A tryptophan on a helical stretch of the target stands out at this site, with several binder side chains gathered around it. The target is a DUF1033 domain-containing protein from Staphylococcaceae, and the binder is a 121-residue nanobody (VHH). Every structure and binding effect described here comes from computed prediction, not from measurement.

Target sequence: MYKIVTIRTDYEGWWLFDGWKDNIIKEIECHDYDEMVKQYQNLLEKYQTKFTNEVIGKHNIHAFYNNCDLSYCEDCEEDLQIFYSILILNDNSIYTPLPN

Starting binder: QVQLVESGGALVQPGGSLRLSCAASGFTISRSNSRWYRQAPGKEREWVAGIRGRGGATSYEDSVEGRFTISRDDARNTVYLQMNSLKPEDTAVYYCAANVLSSGRYYYLYWGQGTQVTVSS

The predicted pose of the binder on its target:
């Protein structure tokens, strides 16, 4: 089973520190590979329209942000840049999309 | 005002080591998340390593983990990338980048101009 998850963090989502699943704000369950690919592409296109910046990192994870999207982080005691990152899970493990 | 300047790139043989430096000015590096990226000719820029400002936790791309170490010297306002066991596929321009508060409340991802690393016999 594939899941497409969006996480909201004050760093790019591919850094994957322990406990990162606590930052998931959206999940899309996909029953097969073809559904996952279609849903993933649709979600990427939506975020590319909604956000002005996109960076790609480990596991081919895309992170999106707007320069004015800051949030006070009580644990960090600082206003920090917020990133929205879209990850793919296959049976709860990080899945790297096929090569670019 | 805000600047990131990479240095330390060189030509080295496979198996060699280099330390890259990223000197920051116009902001305090320890209050920012810093990263190294690299770009090989004809390829997209790729993330290599990151270090959080708070607590200094680090993360690495799989292909460099165990070989590369990102670190920070707060007194010198500088981020480093220690690269060991270098391979020809590590050949690239290496860039450092950091999110920096600008215009009061905006964090921008600022980039250095890059430093060339070439691993070749």
């Amino acid at each position: 089973m594939y899941k497409i998850v969006t996480i909201r963090t004050d760093y790019e989502g591919w850094w994957l520190f322990d406990g990162w699943k606590d930052n998931i704000i959206k999940e899309i369950e996909c029953h097969d590979y073809d559904e996952m690919v279609k849903q993933y592409q649709n979600l990427l296109e939506k975020y590319q329209t909604k956000f002005t910046n996109e960076v790609i990192g480990k596991h081919n994870i895309h992170a999106f942000y707007n320069n004015c999207d800051l949030s006070y982080c009580e644990d960090c005691e600082e206003d920090l840049q917020i990133f929205y990152s879209i990850l793919i899970l296959n049976d709860n493990s990080i899945y790297t999309p096929l090569p670019n | 005002q805000v600047q990131l300047v990479e240095s330390g790139g060189a030509l080295v043989q496979p198996g060699g080591s280099l330390r890259l430096s990223c000197a920051a000015s116009g902001f305090t590096i320890s209050r920012s998340n810093s990263r190294w990226y690299r770009q090989a000719p004809g390829k997209e820029r790729e993330w290599v390593a990151g270090i959080r400002g708070r607590g200094g936790a680090t993360s690495y791309e799989d292909s460099v983990e165990g070989r590369f170490t990102i670190s920070r010297d707060d007194a010198r306002n500088t981020v480093y990338l220690q690269m060991n066991s270098l391979k020809p596929e590590d050949t690239a321009v290496y860039y450092c980048a950091a999110n920096v508060l600008s215009s009061g409340r905006y964090y921008y991802l600022y980039w250095g101009q890059g430093t060339q690393v070439t691993v070749s016999s």

Residues are numbered sequentially along each chain, not by an antibody scheme. The tryptophan is target Trp15, and in the starting model binder Asn33, Arg35, Trp47, Arg52 and Ser59 all touch it. Binder Arg35 and Arg52 also pair with the nearby target acids Glu12 and Asp10, respectively. CDR3, the third of the binder's variable loops, lies along target Asn67, Cys68, Leu70 and Asp79 through Gln81, while the framework meets target Lys58. Each variant is made from, and compared with, the working design, meaning the best one so far.

The binder with Arg54→Met is predicted to be comparable to the working design. In CDR2, Arg54 hydrogen-bonds to the backbone of target Asp75 and rests against Asp75 and Cys76, whereas methionine finds no lasting partner. Binder Tyr107 gains a backbone hydrogen bond to target Asn67, so the arginine's contacts may be either minor or compensated. Arg54 stays.

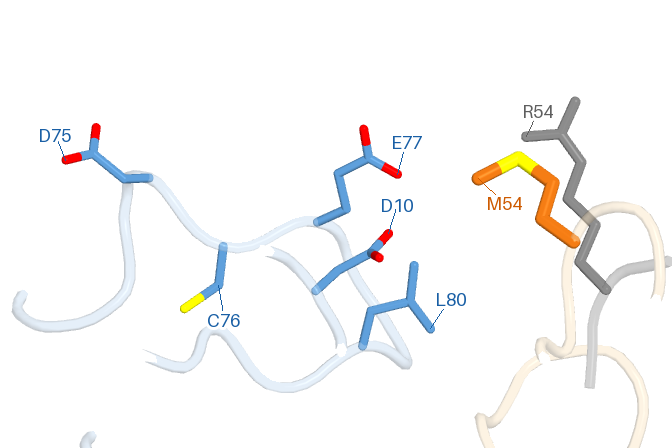
Arg54→Met, with the old side chain in gray, the new one in orange, and target residues including Asp75 and Cys76 in blue. In every panel, a dashed line is a polar contact in that particular model; the discussion ignores those that don't recur across predictions.

For Tyr106→Trp, the model expects binding to hold. The CDR3 tyrosine lies against target Asn67 and Cys68, and tryptophan keeps only Asn67. Small gains and losses occur elsewhere, among them a new contact between binder Arg105 and target Leu70. The larger ring seems to offer no net advantage and is not kept.

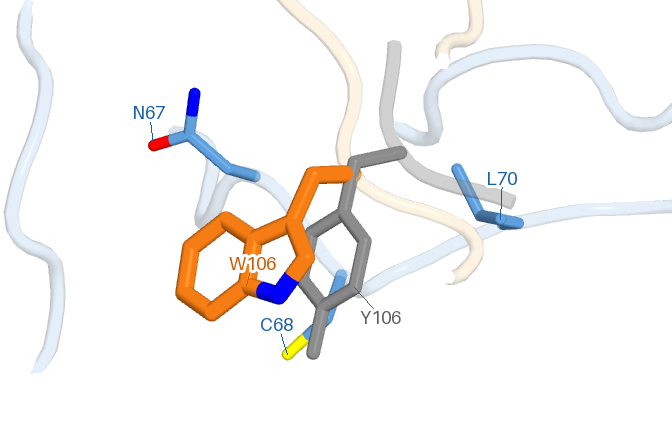
Tyr106→Trp beside target Asn67, Cys68 and Leu70.

Gly50→Tyr is, by prediction, a severe impairment. This CDR2 glycine only grazes target Trp15, and with tyrosine the binder cannot be placed reliably on the target. There are no new contacts to read, but a reasonable inference is that a bulky ring has no room so close to Trp15. Glycine remains.

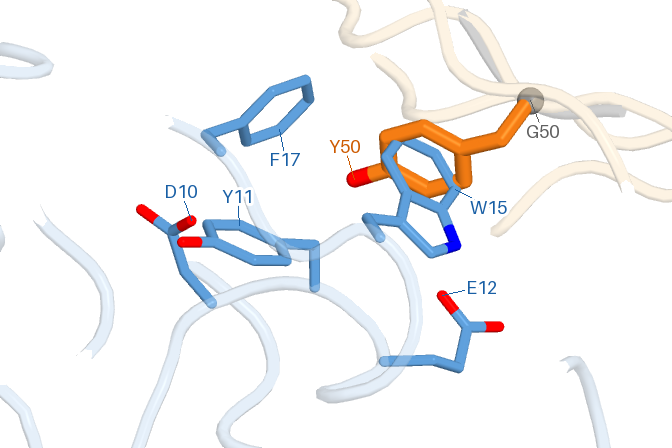
Gly50→Tyr laid onto the earlier design's pose, near target Glu12, Trp15 and Phe17.

Ser59→Asn appears highly detrimental to predicted binding. Ser59, in CDR2, touches target Trp15 and hydrogen-bonds to its backbone, while the variant yields no trustworthy arrangement of the complex. Asparagine can form hydrogen bonds too, so polarity alone is probably insufficient, and serine's size and geometry may matter. Serine is retained.

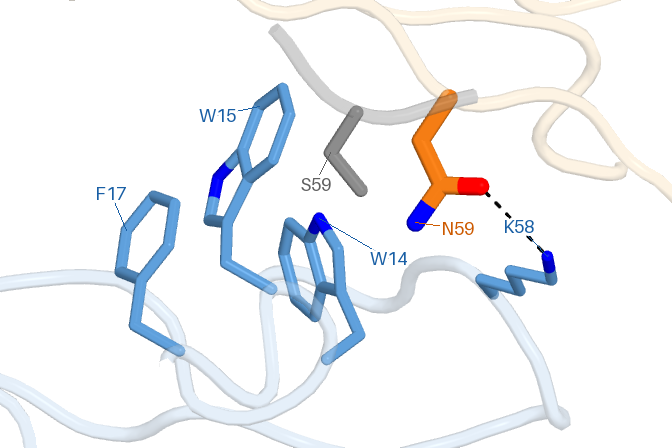
Ser59→Asn with target Trp14, Trp15, Phe17 and Lys58.

The thing to know about Arg105→Gly is that it leaves the predicted strength of the interaction about the same. CDR3 gives up a salt bridge to target Asp79, and glycine merely brushes Asn67, Cys68 and Leu70. Salt bridges often add little when water can satisfy both charges, which may apply here. The working design is unchanged.

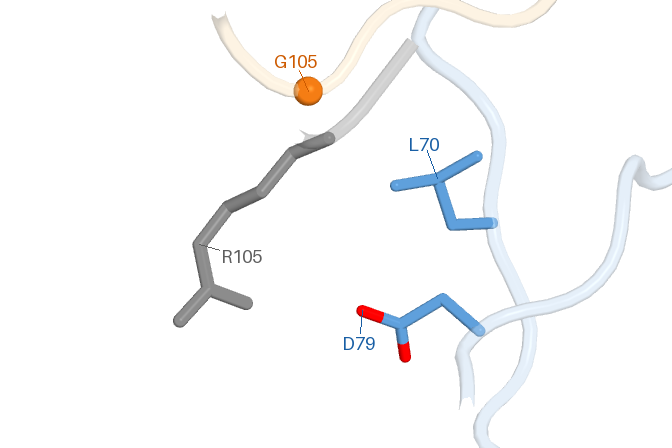
Arg105→Gly near target Leu70 and Asp79.

Applied to this binder, Arg105→Ile is predicted to be neutral. The bridge to target Asp79 disappears again, and isoleucine makes the same glancing contacts as glycine. A hydrophobic side chain pays off when it buries surface, and this one apparently finds little to cover. It is not carried forward.

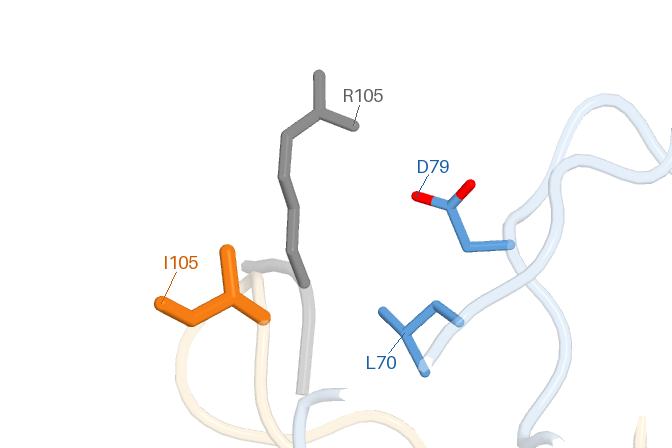
Arg105→Ile near target Leu70 and Asp79.

With Arg52→Leu, the binder is predicted to be stronger than the working design. Leucine keeps this CDR2 position's packing against target Tyr11, Trp15 and Phe17 but gives up the salt bridge to Asp10. Binder Arg54 takes over that bridge, leaving target Asp75. Binder Arg31 also pairs with target Glu77, and binder Ser59 reaches Phe17, although binder Asn33 loses Trp15. A plausible reading is that leucine suits the aromatic patch while a neighbor satisfies the acid. This variant becomes the working design.

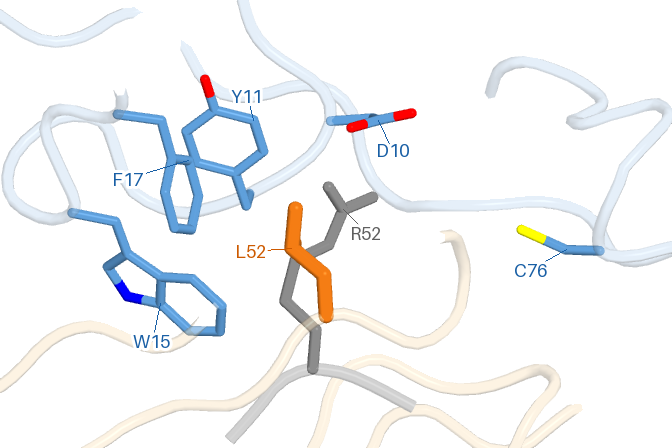
Arg52→Leu among target Asp10, Tyr11, Trp15 and Phe17.

For Tyr107→Leu, binding is expected to rise. Although Tyr107 is well engaged in the starting model, it has no consistent contact in the working design. Leucine settles against target Leu70, Leu80 and Gln81, and its backbone hydrogen-bonds with Asn67. The smaller, aliphatic side chain probably fits the target's leucines better and helps seat CDR3. Leu107 joins Leu52 in the working design.

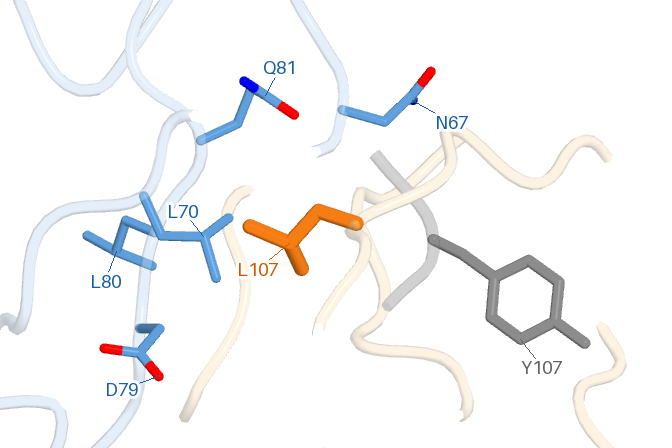
Tyr107→Leu with target Asn67, Leu70, Leu80 and Gln81.

Tyr106→Ala comes out of the prediction as a probable wash. Alanine still touches target Asn67 but no longer reaches Cys68. Since neither enlarging the ring nor removing it makes much difference, the side chain here seems to contribute little. Tyr106 stays.

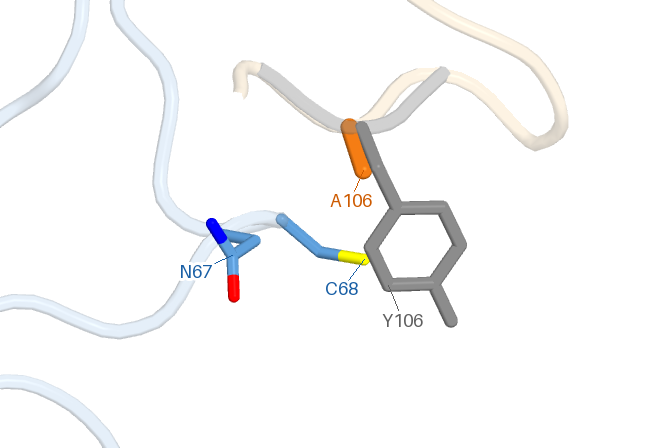
Tyr106→Ala beside target Asn67 and Cys68.

Arg31→Met appears very damaging to modelled binding. The CDR1 arginine forms a salt bridge with target Glu77 and leans on Glu78, whereas methionine only skims Cys76, Glu78 and Leu80. The losses spread: binder Arg35 stops packing against target Glu12, and binder Leu107 loses its backbone hydrogen bonding to Asn67. A positive charge facing this acidic stretch may therefore steady the wider interface. Arg31 is kept.

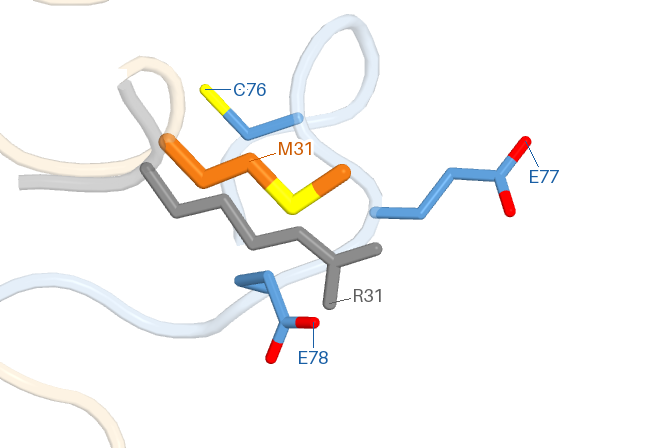
Arg31→Met facing target Cys76, Glu77 and Glu78.

The main point about Asn33→Asp is that it weakens the predicted interaction. Asn33, in CDR1, hydrogen-bonds to the backbone of target Asp10. Aspartate has nearly the same shape but puts a negative charge near target Glu12, and repulsion is a likely reason that the binder shifts. New framework contacts form with target Ile56, Gly57 and Pro99, but binder Arg31 loses Glu77 and Glu78. The substitution is dropped.

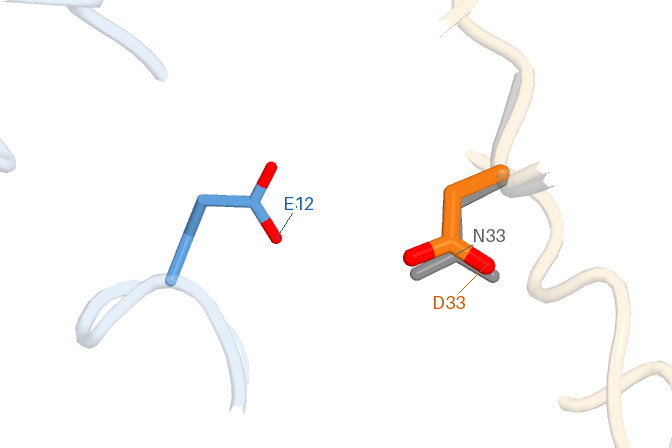
Asn33→Asp near target Glu12, with the old binder laid onto the new pose.

In this binder, Gly53→Ser is predicted to benefit binding. The CDR2 glycine has no persistent contact with the target, while serine rests against Cys76, which binder Arg54 now releases. The gain may come from that fit or from a less flexible loop, since serine permits fewer backbone conformations than glycine. Ser53 enters the working design alongside Leu52 and Leu107.

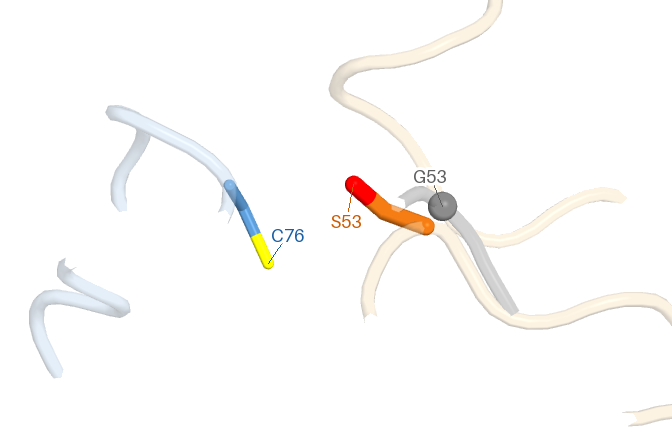
Gly53→Ser next to target Cys76.

The binder carrying Arg35→His is predicted to be far weaker than the working design. From CDR1, Arg35 forms a salt bridge with target Glu12 and lies against both Glu12 and Trp15. With histidine, the model settles on no dependable binding position. Histidine is shorter and mostly uncharged at neutral pH, so it presumably lacks the reach and charge needed. Arg35 remains.

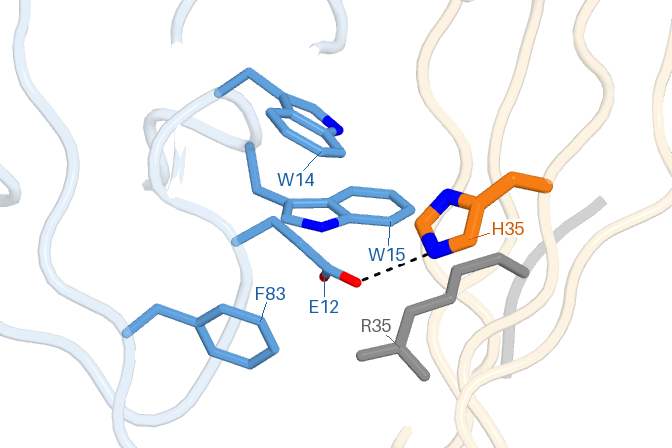
Arg35→His with target Glu12, Trp14, Trp15 and Phe83.

For Arg105→Trp, the model expects binding to fall. In the current working design Arg105 makes only faint contact with target Asn67, Cys68 and Leu70, and tryptophan does the same. The contacts do not explain the decline, and the variant is set aside.

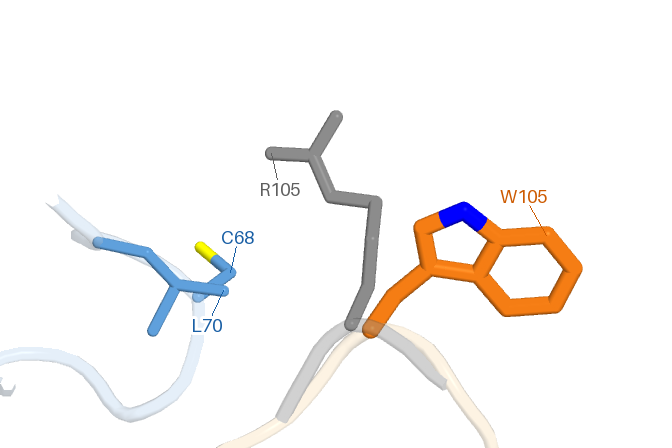
Arg105→Trp beside target Cys68 and Leu70.

Ala57→Tyr is computed to be roughly an even trade. Both side chains at this CDR2 position rest on target Phe17, and tyrosine picks up no additional partner. A methyl group seems to collect as much from this contact as the ring does, so alanine stays.

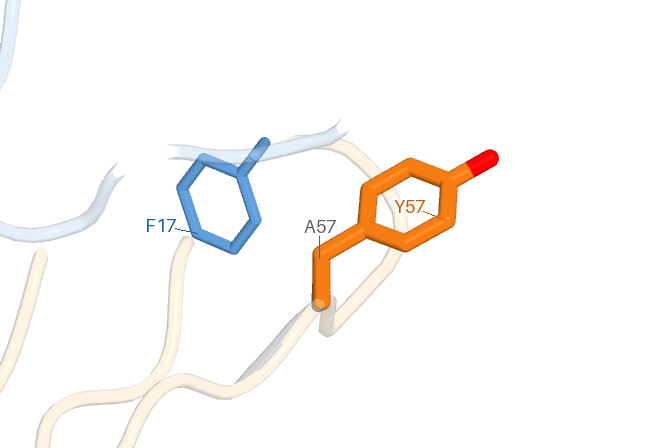
Ala57→Tyr next to target Phe17.

Ser59→Ile appears strongly detrimental to computed binding. In the working design, serine hydrogen-bonds to the backbone of target Trp15 and touches both Trp15 and Phe17. With isoleucine, the binder's placement becomes uncertain. Aromatic neighbors might seem to invite a hydrophobic residue, but the added bulk and missing hydroxyl probably outweigh that. Ser59 is kept.

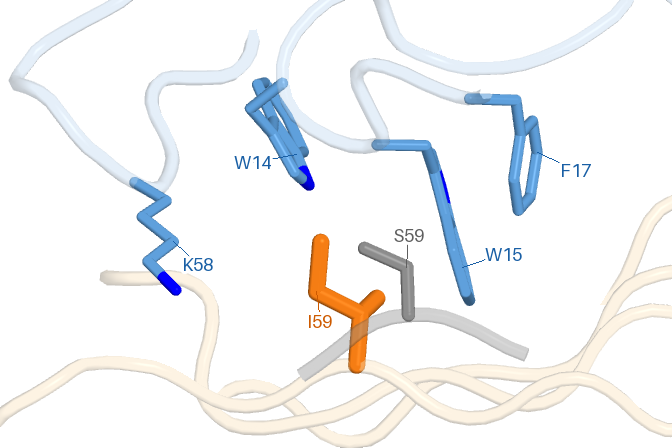
Ser59→Ile among target Trp14, Trp15, Phe17 and Lys58.

What matters about Arg105→Tyr is that it leaves predicted binding essentially alone. Like arginine, tyrosine scarcely reaches target Asn67, Cys68 and Leu70. Glycine, isoleucine and tyrosine are thus all tolerated at this apparently peripheral position, and only tryptophan, the largest tried, carries a cost. The working design keeps Arg105.

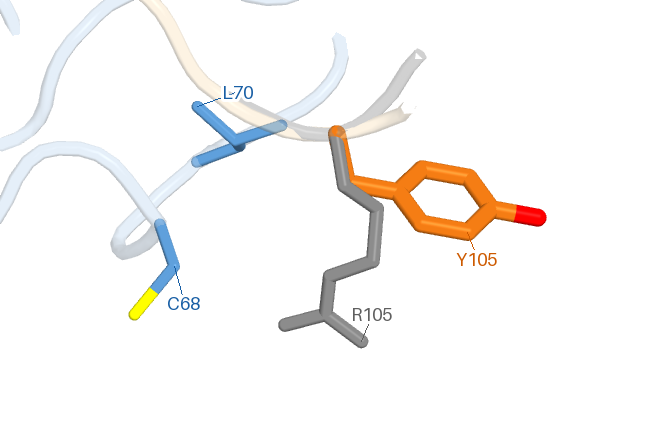
Arg105→Tyr beside target Cys68 and Leu70.

Applied to the working design, Ser53→Arg is predicted to be very harmful to binding. Serine's contact with target Cys76 gives way to a salt bridge with Asp10 and packing against Leu80. However, binder Arg54 loses its own bridge to Asp10 and its contact with Cys73, and binder Arg31 loses its bridge to Glu77. The new arginine seems to displace neighbors that are already well placed, so a new salt bridge has to be weighed against what it disturbs. Ser53 stays.

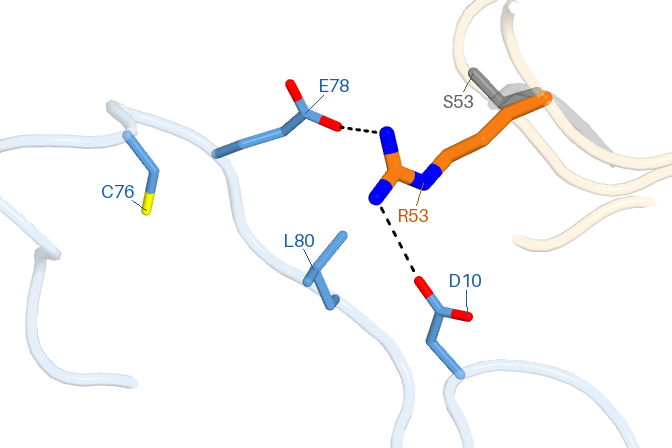
Ser53→Arg with target Asp10, Cys76, Glu78 and Leu80.

With Ser59→Phe, the binder is expected to be much weaker than the working design. Serine sits against target Trp15 and Phe17, hydrogen-bonded to the Trp15 backbone, whereas phenylalanine gives no credible model of the complex. Asparagine, isoleucine and phenylalanine differ chemically, but all are larger than serine and lack its hydroxyl, and either feature could explain their shared outcome. The substitution is not adopted.

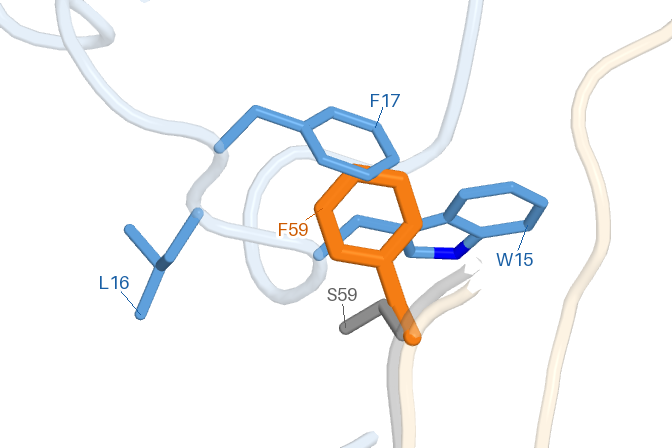
Ser59→Phe laid onto the earlier design's pose, near target Trp15, Leu16 and Phe17.

The best design of the series carries Arg52→Leu + Gly53→Ser + Tyr107→Leu. The predictions rank it far above the starting binder, and its interface is modelled with confidence.

Final binder: QVQLVESGGALVQPGGSLRLSCAASGFTISRSNSRWYRQAPGKEREWVAGILSRGGATSYEDSVEGRFTISRDDARNTVYLQMNSLKPEDTAVYYCAANVLSSGRYLYLYWGQGTQVTVSS

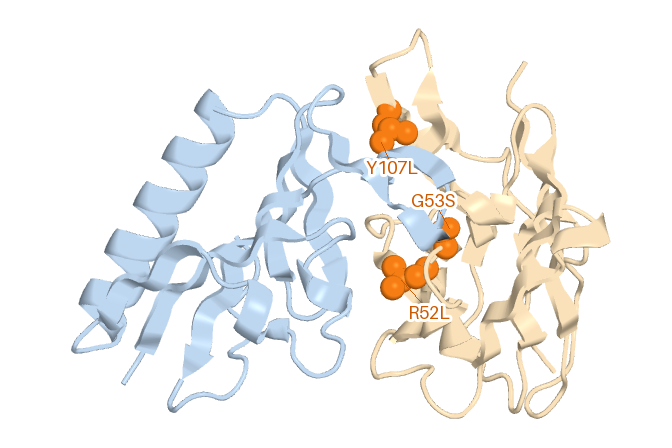
The whole final complex, with the target in pale blue, the binder in pale orange, and the side chains that differ from the start as orange spheres.

The predictions favor a close fit around target Trp15. On the binder, that means a hydrophobic leucine at position 52 against target Tyr11, Trp15 and Phe17, a small hydrogen-bonding serine at 59, and glycine rather than a large ring at 50. Serine suits position 53 beside target Cys76, and leucine suits 107, where the side chain meets target Leu70 and Leu80 and the backbone bonds to Asn67. Binder Trp47, Tyr60 and Asp62 add framework contacts around target Lys58, though no variant tests them.

They also favor positive charge at particular places: binder Arg31 opposite target Glu77 and binder Arg35 opposite target Glu12, with a neutral asparagine at 33. Binder Arg54 pairs with target Asp10 in the final model, but it is not tested in that role. Binder positions 57, 105 and 106 are more forgiving, although no substitution tried there brings a gain. The changes to avoid, according to these predictions, are added bulk at 50 or 59, loss of the arginine at 31 or 35, an acid at 33, a competing arginine at 53, and tryptophan at 105.